The target is a deazaflavin-dependent oxidoreductase of the nitroreductase family from Pseudonocardia, possibly a single domain of it.

Target sequence: MDREQLRQLNQQMAQRIATAEPAPLVDGGYALRVVRTTGRTSGEPRDVPLAVIARDGRRYLVAPRARRDWVANLDAHPACSILGEDAPLTAVRRTDRTAALVALQYARTAHGPARSAFPFTPDALLDEVVAAMPEMAVFELVTTASTDSSTDSSAS

Starting binder sequence: NEEEEEEEEDEEDLVVDALSFIFEFYDQQPSKGKIPPEIREALKKLRKRFGGKMTDEDYDFLVSFFEKNGGKMDREELKELFKLIVIYFENK

In silico complex, binder last:
């Protein structure tokens, strides 16, 4: 199977995920979603199947190795959305200790190929995962309007 | 040339992604059906074919996955998945 066939297969998986009932996303776990990104050169929508990782009430995307079109697309165009959700999102690249904990959580909870795709083993110490962050990509998904909305509307 | 590296995803990463999402997609669905006996024999053949490339952990994962999920796929889906598994271990 060549590279183009593998890309077509991933696109077919995006369609299957988008039409299936979404699995619940539980804190400390992950679930498959289709993320809509913007192509970094074309400016066209690009739908990609991804695990969304939940930790401490926040949501994240993780690439075990950073060389992926969707990583480059989000670095260039952070605006994105999850199909089936109305809220516009911004993917914020993270490289801090929280991002390392997210990558470690996903490596420990994933089974099969994703588990062994990281530049660290699931029993790695946190400092080892932090040292490996340049090889990976972690994005926090934030609601595009959320940076403003809670500070003005109710508590002040 | 530099743009080609950023646009050229590693084939191994594409295989990892495809397998990971297929495994996870079926793992989130309710269990149904019984595993056809030929799946167990196919897994034994893969273990023998790949030897040290397929660790005990890899084999145990595949057995567990197909015991839980093998009844969720039709024959063509199973063939496609086994083809990807072969490609994954050939590249390993």
């Amino acid at each position: 199977m060549d590279r183009e066939q593998l890309r077509q297969l991933n696109q077919q998986m995006a369609q299957r995920i988008a039409t299936a009932e979404p699995a619940p996303l539980v804190d400390g776990g992950y679930a498959l979603r289709v993320v809509r990104t913007t192509g970094r050169t074309s400016g066209e929508p690009r739908d990609v199947p991804l695990a969304v990782i939940a930790r401490d009430g926040r949501r994240y995307l993780v690439a075990p190795r950073a060389r992926r079109d969707w990583v480059a697309n989000l670095d260039a165009h952070p605006a994105c959305s999850i199909l089936g959700e109305d809220a516009p999102l911004t993917a914020v690249r993270r490289t801090d200790r929280t991002a390392a904990l997210v990558a470690l959580q996903y490596a420990r909870t994933a089974h099969g190929p994703a588990r062994s795709a990281f530049p660290f083993t699931p029993d790695a110490l946190l400092d080892e995962v932090v040292a490996a962050m340049p090889e990976m990509a972690v994005f926090e998904l934030v609601t595009t309007a959320s940076t403003d909305s809670s500070t003005d509307s109710s508590a002040s | 040339n530099e743009e080609e590296e950023e646009e050229e995803e590693d084939e191994e990463d594409l295989v990892v992604d495809a397998l990971s999402f297929i495994f996870e997609f079926y793992d989130q669905q309710p269990s149904k059906g019984k595993i056809p006996p030929e799946i167990r024999e196919a897994l034994k053949k893969l273990r023998k074919r790949f030897g040290g490339k397929m660790t005990d952990e890899d084999y145990d994962f595949l057995v567990s996955f197909f015991e839980k999920n093998g009844g969720k796929m039709d024959r063509e889906e199973l063939k496609e998945l086994f083809k990807l598994i072969v490609i994954y271990f050939e590249n390993k």

All structures and effects on binding described here come from computational models of the complex, not from measurements.

Round 1 tests E9Y in the binder's N-terminal loop. E9 forms a salt bridge with target R7, lies against R68 and the like-charged D69, and hydrogen-bonds to the backbone of R3 and D69. Computed binding goes down, and the starting sequence remains the working design. The tyrosine keeps those hydrogen bonds and reaches target R67, but the salt bridge is gone. Among so many arginines, negative charge probably matters more than added packing.

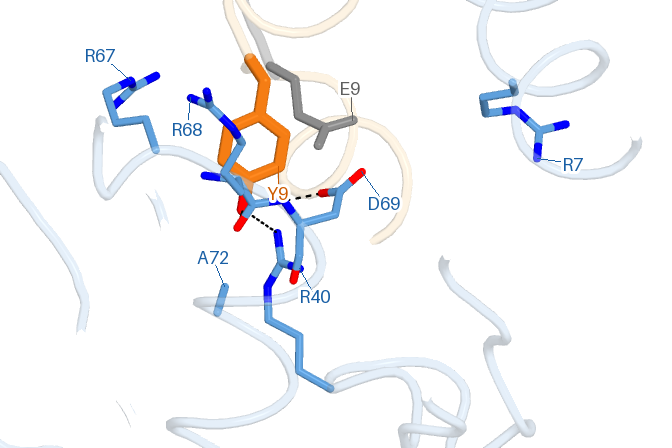
Binder mutation E9Y near target R7, R67, R68 and D69, with the old side chain gray, the new one orange and target residues blue. Dashes in these pictures mark polar contacts in a single prediction; only those that persist from model to model count as bonds in the text.

Round 2 makes Q28M at the end of the binder's first helix, where the glutamine rests on target A23. Computed binding is about the same, so the mutation is set aside. Methionine rests on the same alanine, and its greater hydrophobicity apparently finds little more to bury.

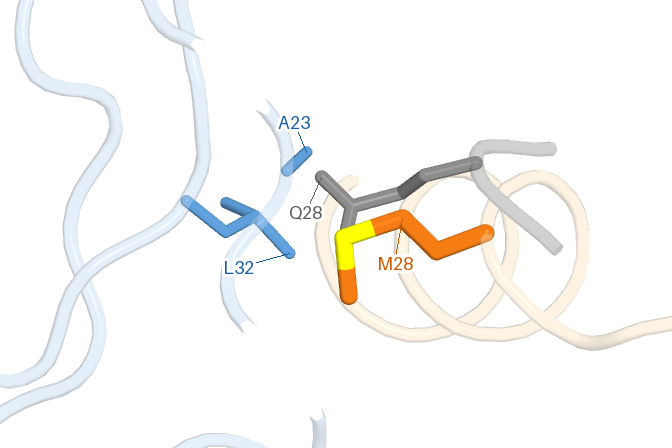
Q28M with target A23 and L32.

In round 3, E11W replaces a first-helix glutamate that only grazes target M1, D2, R3 and L6. Computed binding hardly moves, and E11 stays. The indole lies against target R3 and L6, but binder L14 loses its contact with R3, so one contact may simply be traded for another.

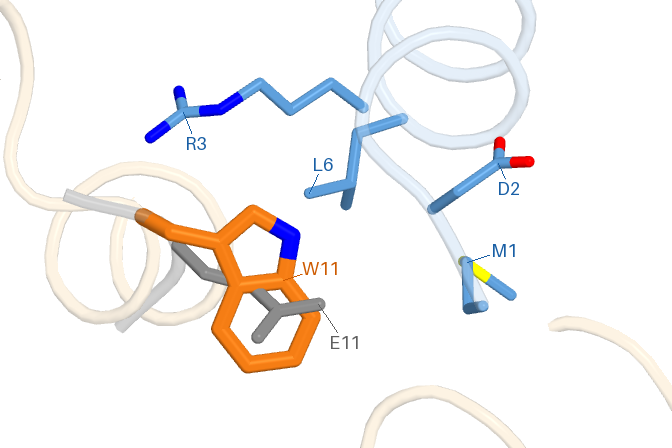
E11W beside target M1, D2, R3 and L6.

Round 4 combines E8Q and Y88A. Binder E8, in the loop, forms a salt bridge with target R3, while Y88, in the fourth helix, packs against target P113 and hydrogen-bonds to S116. The pair lowers computed binding and is discarded. Q8 makes a backbone hydrogen bond to target D69, and A88 has no lasting contact. Binder E7 takes over the bridge to target R3, but E9 loses its bridge to R7. Either the missing aromatic ring or the altered charge pairing could be responsible.

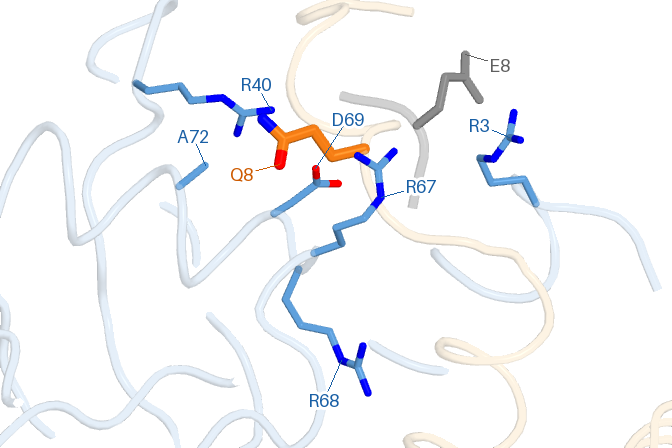
E8Q near target R3, R67, R68 and D69.

Round 5 introduces F21L and E41M. Binder F21, in the first helix, sits on target L32, P49 and L50, whereas E41, in the second, has no stable contact with the target. Computed binding goes up, and both mutations enter the working design. L21 retains target L32 and P49 but not L50, and M41 stays off the interface. Leucine may fit this hydrophobic patch more comfortably, although the contacts show no gain and neither mutation is tested alone.

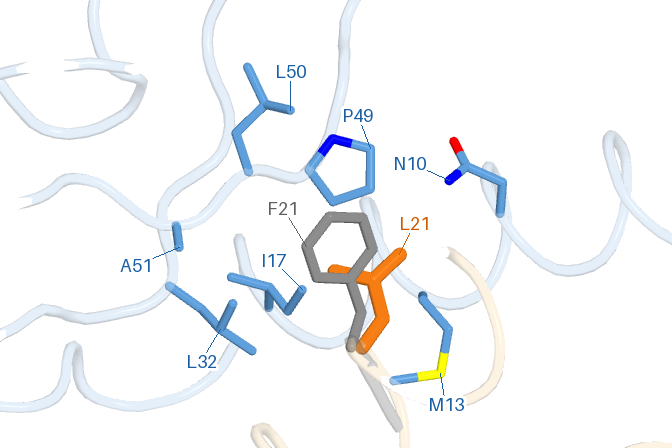
F21L among target M13, L32, P49 and L50.

Round 6 changes the binder's first residue with N1S. The asparagine has no consistent partner on the target. Computed binding is essentially unchanged, and the mutation is not kept. Serine finds no partner either, as might be expected at a loose chain end.

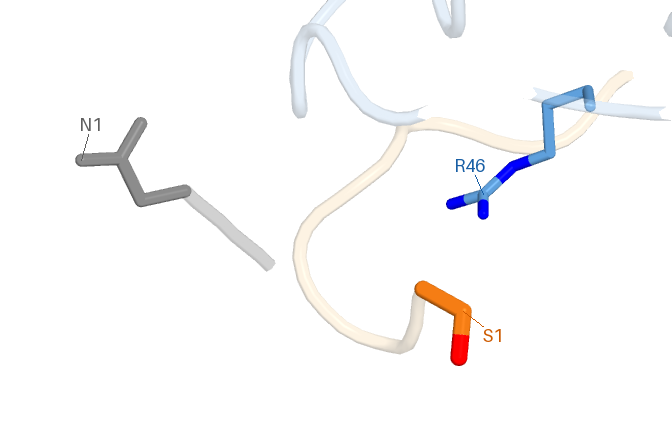
N1S near target R46, with the old binder superimposed on the new pose.

Round 7 pairs E9Y with R49K. Binder E9 still bridges to target R7 and touches R3, R68 and D69, while R49, in the second helix, lies off the interface. Computed binding goes down, and neither mutation is retained. Y9 packs against target R67 and R68, without the salt bridge or the hydrogen bond to D69, and K49 makes no lasting contact. Given round 1, the tyrosine is the likelier cause.

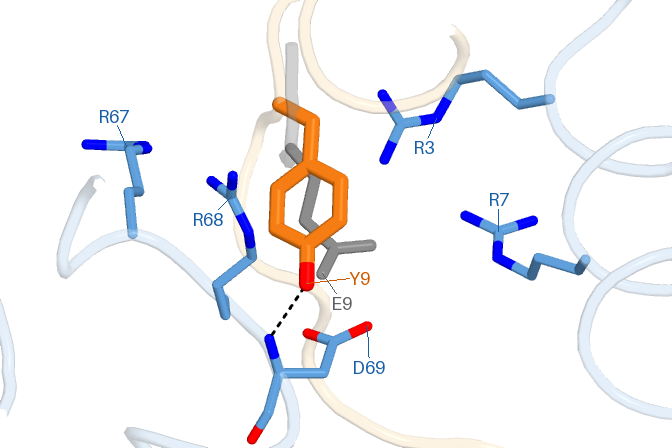
E9Y with target R3, R7, R67, R68 and D69.

Round 8 applies E9Y alone to the working design, replacing the same glutamate between target R7, R68 and D69. Computed binding drops sharply, so E9 stays. Y9 packs along target R67, R68 and D69 and hydrogen-bonds to D69, but the links to R3 and R7 disappear. Binder E7 also comes away from target R68 and A72, suggesting that the bulky, neutral ring unsettles the neighboring loop.

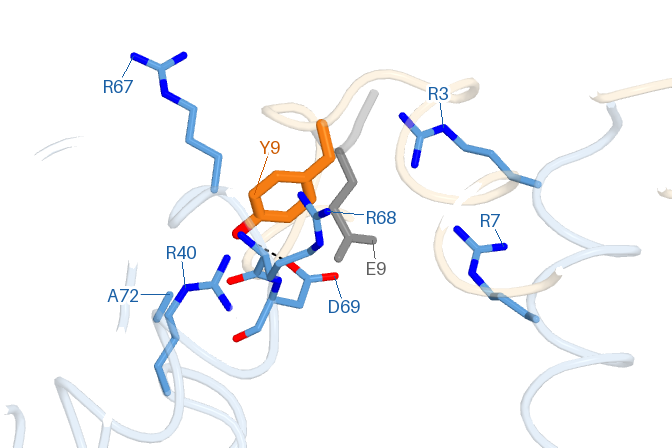
E9Y amid target R3, R7, R68, D69 and A72.

In round 9, E9Y is accompanied by Q29H. Binder E9 has the same partners as before, including target R7, and Q29, just beyond the first helix, only brushes target A20. Computed binding again goes down, and both are dropped. Y9 contacts target R68 and D69 but not R3 or R7, while H29 remains marginal beside A20 and E21. The lost carboxylate is once more a plausible explanation.

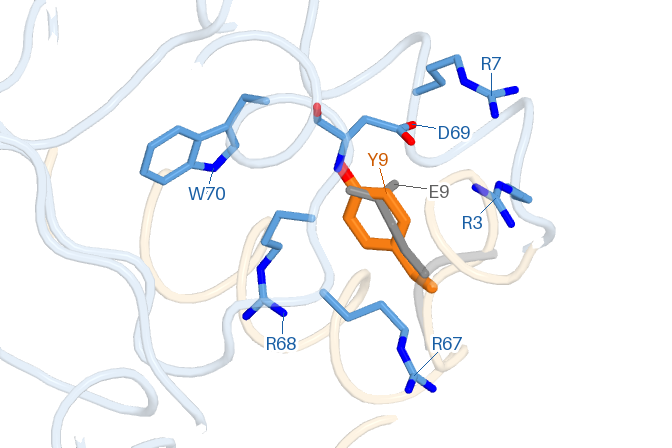
E9Y surrounded by target R3, R7, R68 and D69.

Round 10 shortens two binder residues with E8G and E24D. E8 now engages target R67 through a backbone hydrogen bond, and E24, in the first helix, hydrogen-bonds to target Y30 and lies against Y30 and L32. Computed binding holds roughly level, and the working design stays as it is. All these contacts survive, probably because a backbone bond needs no side chain and aspartate can still reach the tyrosine.

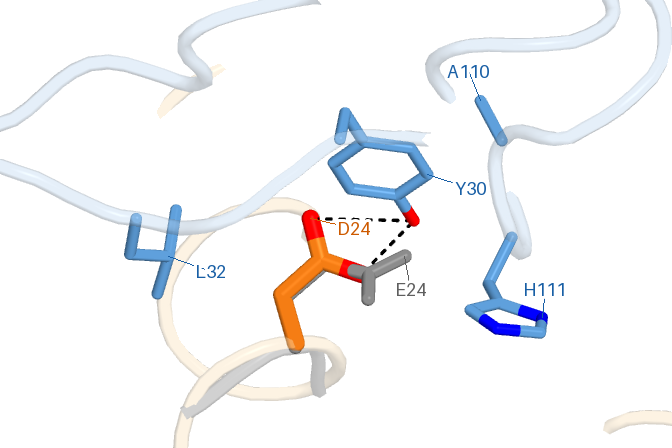
E24D next to target Y30 and L32.

Round 11 makes E5D and E11D. Binder E5, in the loop, is in faint contact with target R40 and D69, and E11 packs against target R3. There is no appreciable change in computed binding, and the pair is not adopted. D5 hydrogen-bonds along target R40, T41 and S42 and forms a salt bridge with R46, while D11 forms one with R3. However, binder E7 leaves target R68 and A72. That loss, or the cost of stripping water from polar groups, may cancel the gains.

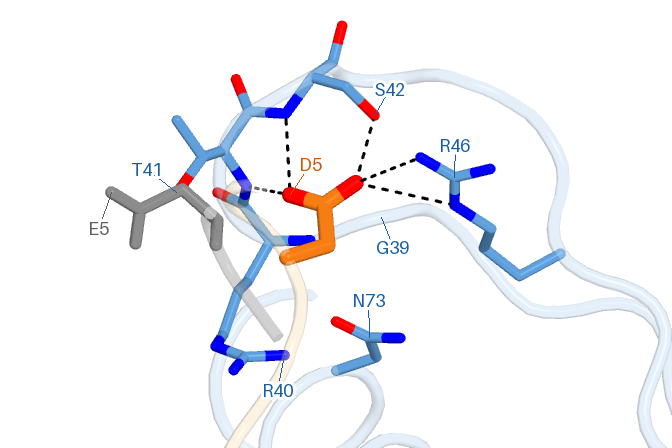
E5D alongside target R40, T41, S42 and R46.

Round 12 tests V16A in the binder's first helix, where the valine touches target P113. Computed binding goes up, and A16 joins the working design. Alanine still touches P113, and the only other difference is that binder F61 loses contact with target G112, so the contacts do not explain the gain. Alanine favors a helix more than β-branched valine does, and its smaller size may ease the fit against the proline.

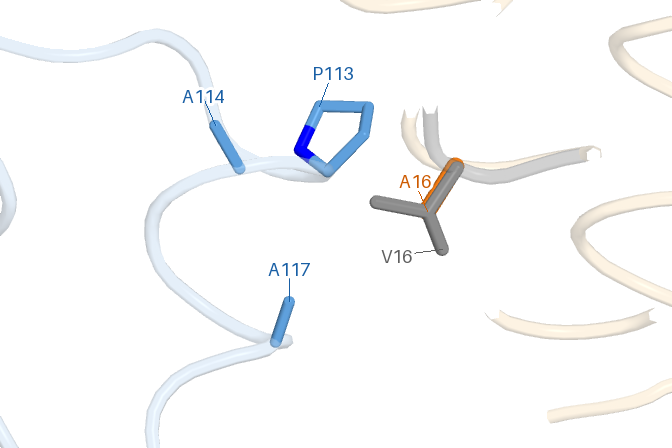
V16A facing target P113, A114 and A117.

Round 13 brings K32A, in the loop after the binder's first helix, together with R49K. Neither original residue has a steady partner on the target. Computed binding stays about where it was, and neither is carried forward. Both replacements also remain off the interface, which probably explains the indifference, although binder I22 gains a contact with target L9.

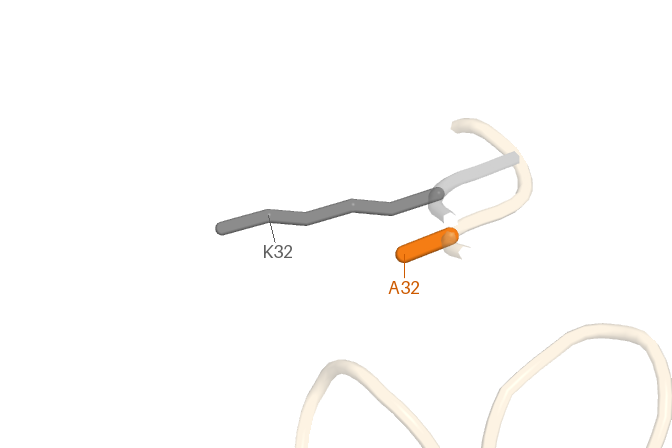
K32A, with no target residue close enough to be drawn.

Round 14 returns to E9Y, now with A16 present. Binder E9 bridges to target R7, packs against R68 and hydrogen-bonds to the backbone of R3 and D69. Computed binding goes down steeply, and the glutamate is retained. Y9 merely lies against target R67 and R68, with none of those polar bonds. Farther away, binder E24 switches its hydrogen bond from target Y30 to Y106, hinting that the disturbance extends along the first helix.

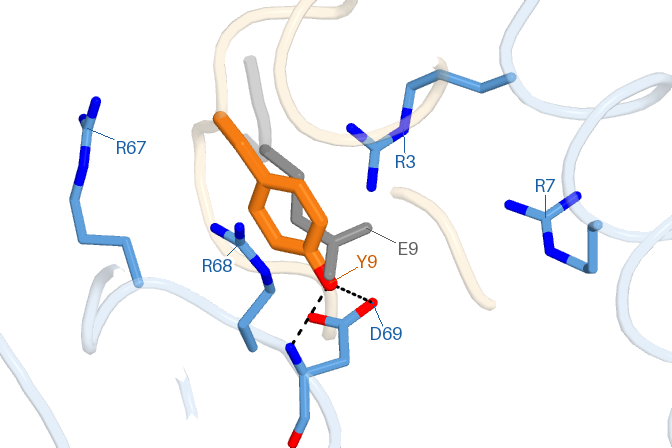
E9Y close to target R3, R7, R67 and R68.

Round 15 places E7W in the binder's loop. E7 forms a salt bridge with target R40, packs against R68, D69 and A72, and makes a backbone hydrogen bond to D69. The mutation lowers computed binding and is discarded. W7 touches only target R67 and A72, and neighboring binder E6 loses its salt bridge to target R7. As at position 9, an aromatic ring seems a poor substitute for a carboxylate on this basic surface.

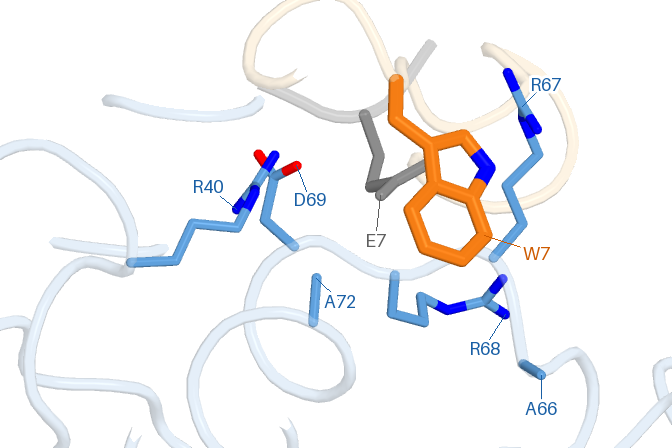
E7W among target R40, R67, R68, D69 and A72.

Round 16 combines D27P and I87K. Binder D27, late in the first helix, hydrogen-bonds to target H111, and I87, in the fourth, packs against target M1. Computed binding goes up, and the working design takes both. P27 has no lasting contact, K87 only skims M1, and binder Q28 leaves target A23. Elsewhere, binder F25 gains contact with target A20, E77 with R16, and E80 with L9. A small repositioning of the helices may account for the gain, which cannot be assigned to either mutation.

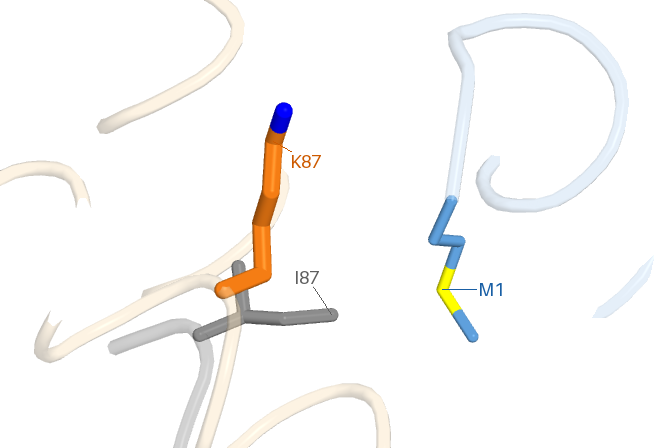
I87K beside target M1.

Round 17 tests E4D with F25H. Binder E4, in the loop, lightly touches target R40 and T41, while F25, in the first helix, packs against target M13, R16, I17 and A20. Computed binding falls by a wide margin, and both are rejected. D4 gains hydrogen bonds along target R40 to S42 and a salt bridge with R46, but H25 keeps only M13 and R16. Binder L21 also loses target M13, D13 loses R65, and the bridge to R7 passes from binder E6 to E5. Similar loop contacts accompany little change in round 11, so the polar histidine on a largely hydrophobic patch is the likelier cause, though it is not tested alone.

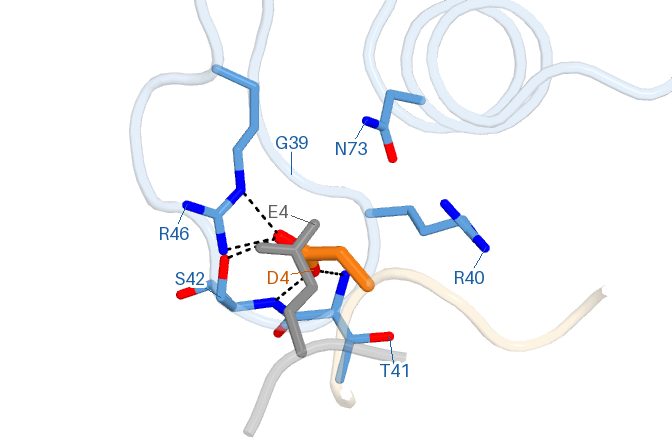
E4D with target R40, T41, S42 and R46.

The best design is the one from round 16, carrying V16A, F21L, D27P, E41M and I87K. Its computed binding is far above that of the starting sequence, and its interface is predicted with confidence.

Final binder sequence: NEEEEEEEEDEEDLVADALSLIFEFYPQQPSKGKIPPEIRMALKKLRKRFGGKMTDEDYDFLVSFFEKNGGKMDREELKELFKLIVKYFENK

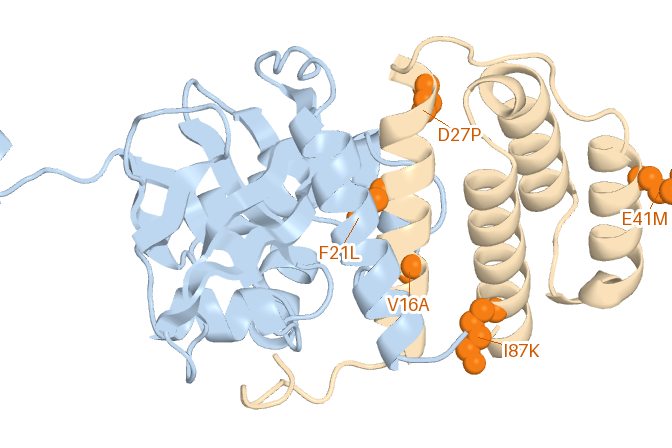
The whole final complex, with the target pale blue, the binder pale orange and side chains that differ from the start as orange spheres.

The predictions favor a binder that offers acidic side chains to this target's arginines. Binder E6 pairs with target R7, E7 with R40, D13 and D17 with R68, and E77 and E80 with R16. Glutamate is also preferred to tyrosine at binder position 9, although in the best design it holds target R3, R68 and D69 without its earlier bridge to R7.

The first helix supplies most of the hydrophobic contact. Binder L14 and V15 meet target L6, L21 covers M13, L32 and P49, I22 meets M13, and F25 spans M13, I17 and A20. Target P113 is enclosed by binder L19, F23 and Y88, with alanine favored over valine nearby at position 16, while binder F61 rests on target H111 and L84 on M1 and L9. Hydrogen bonds run from binder S20 to the backbone of target A114, E24 to Y30, Y26 to R16, and Y88 to S116.

The models argue against aromatic residues at binder positions 7 and 9 and, less directly, against making F25 polar or truncating Y88. Extra hydrophobicity at positions 11 and 28, or extra polar contacts from the start of the loop, bring no predicted benefit in the variants tested.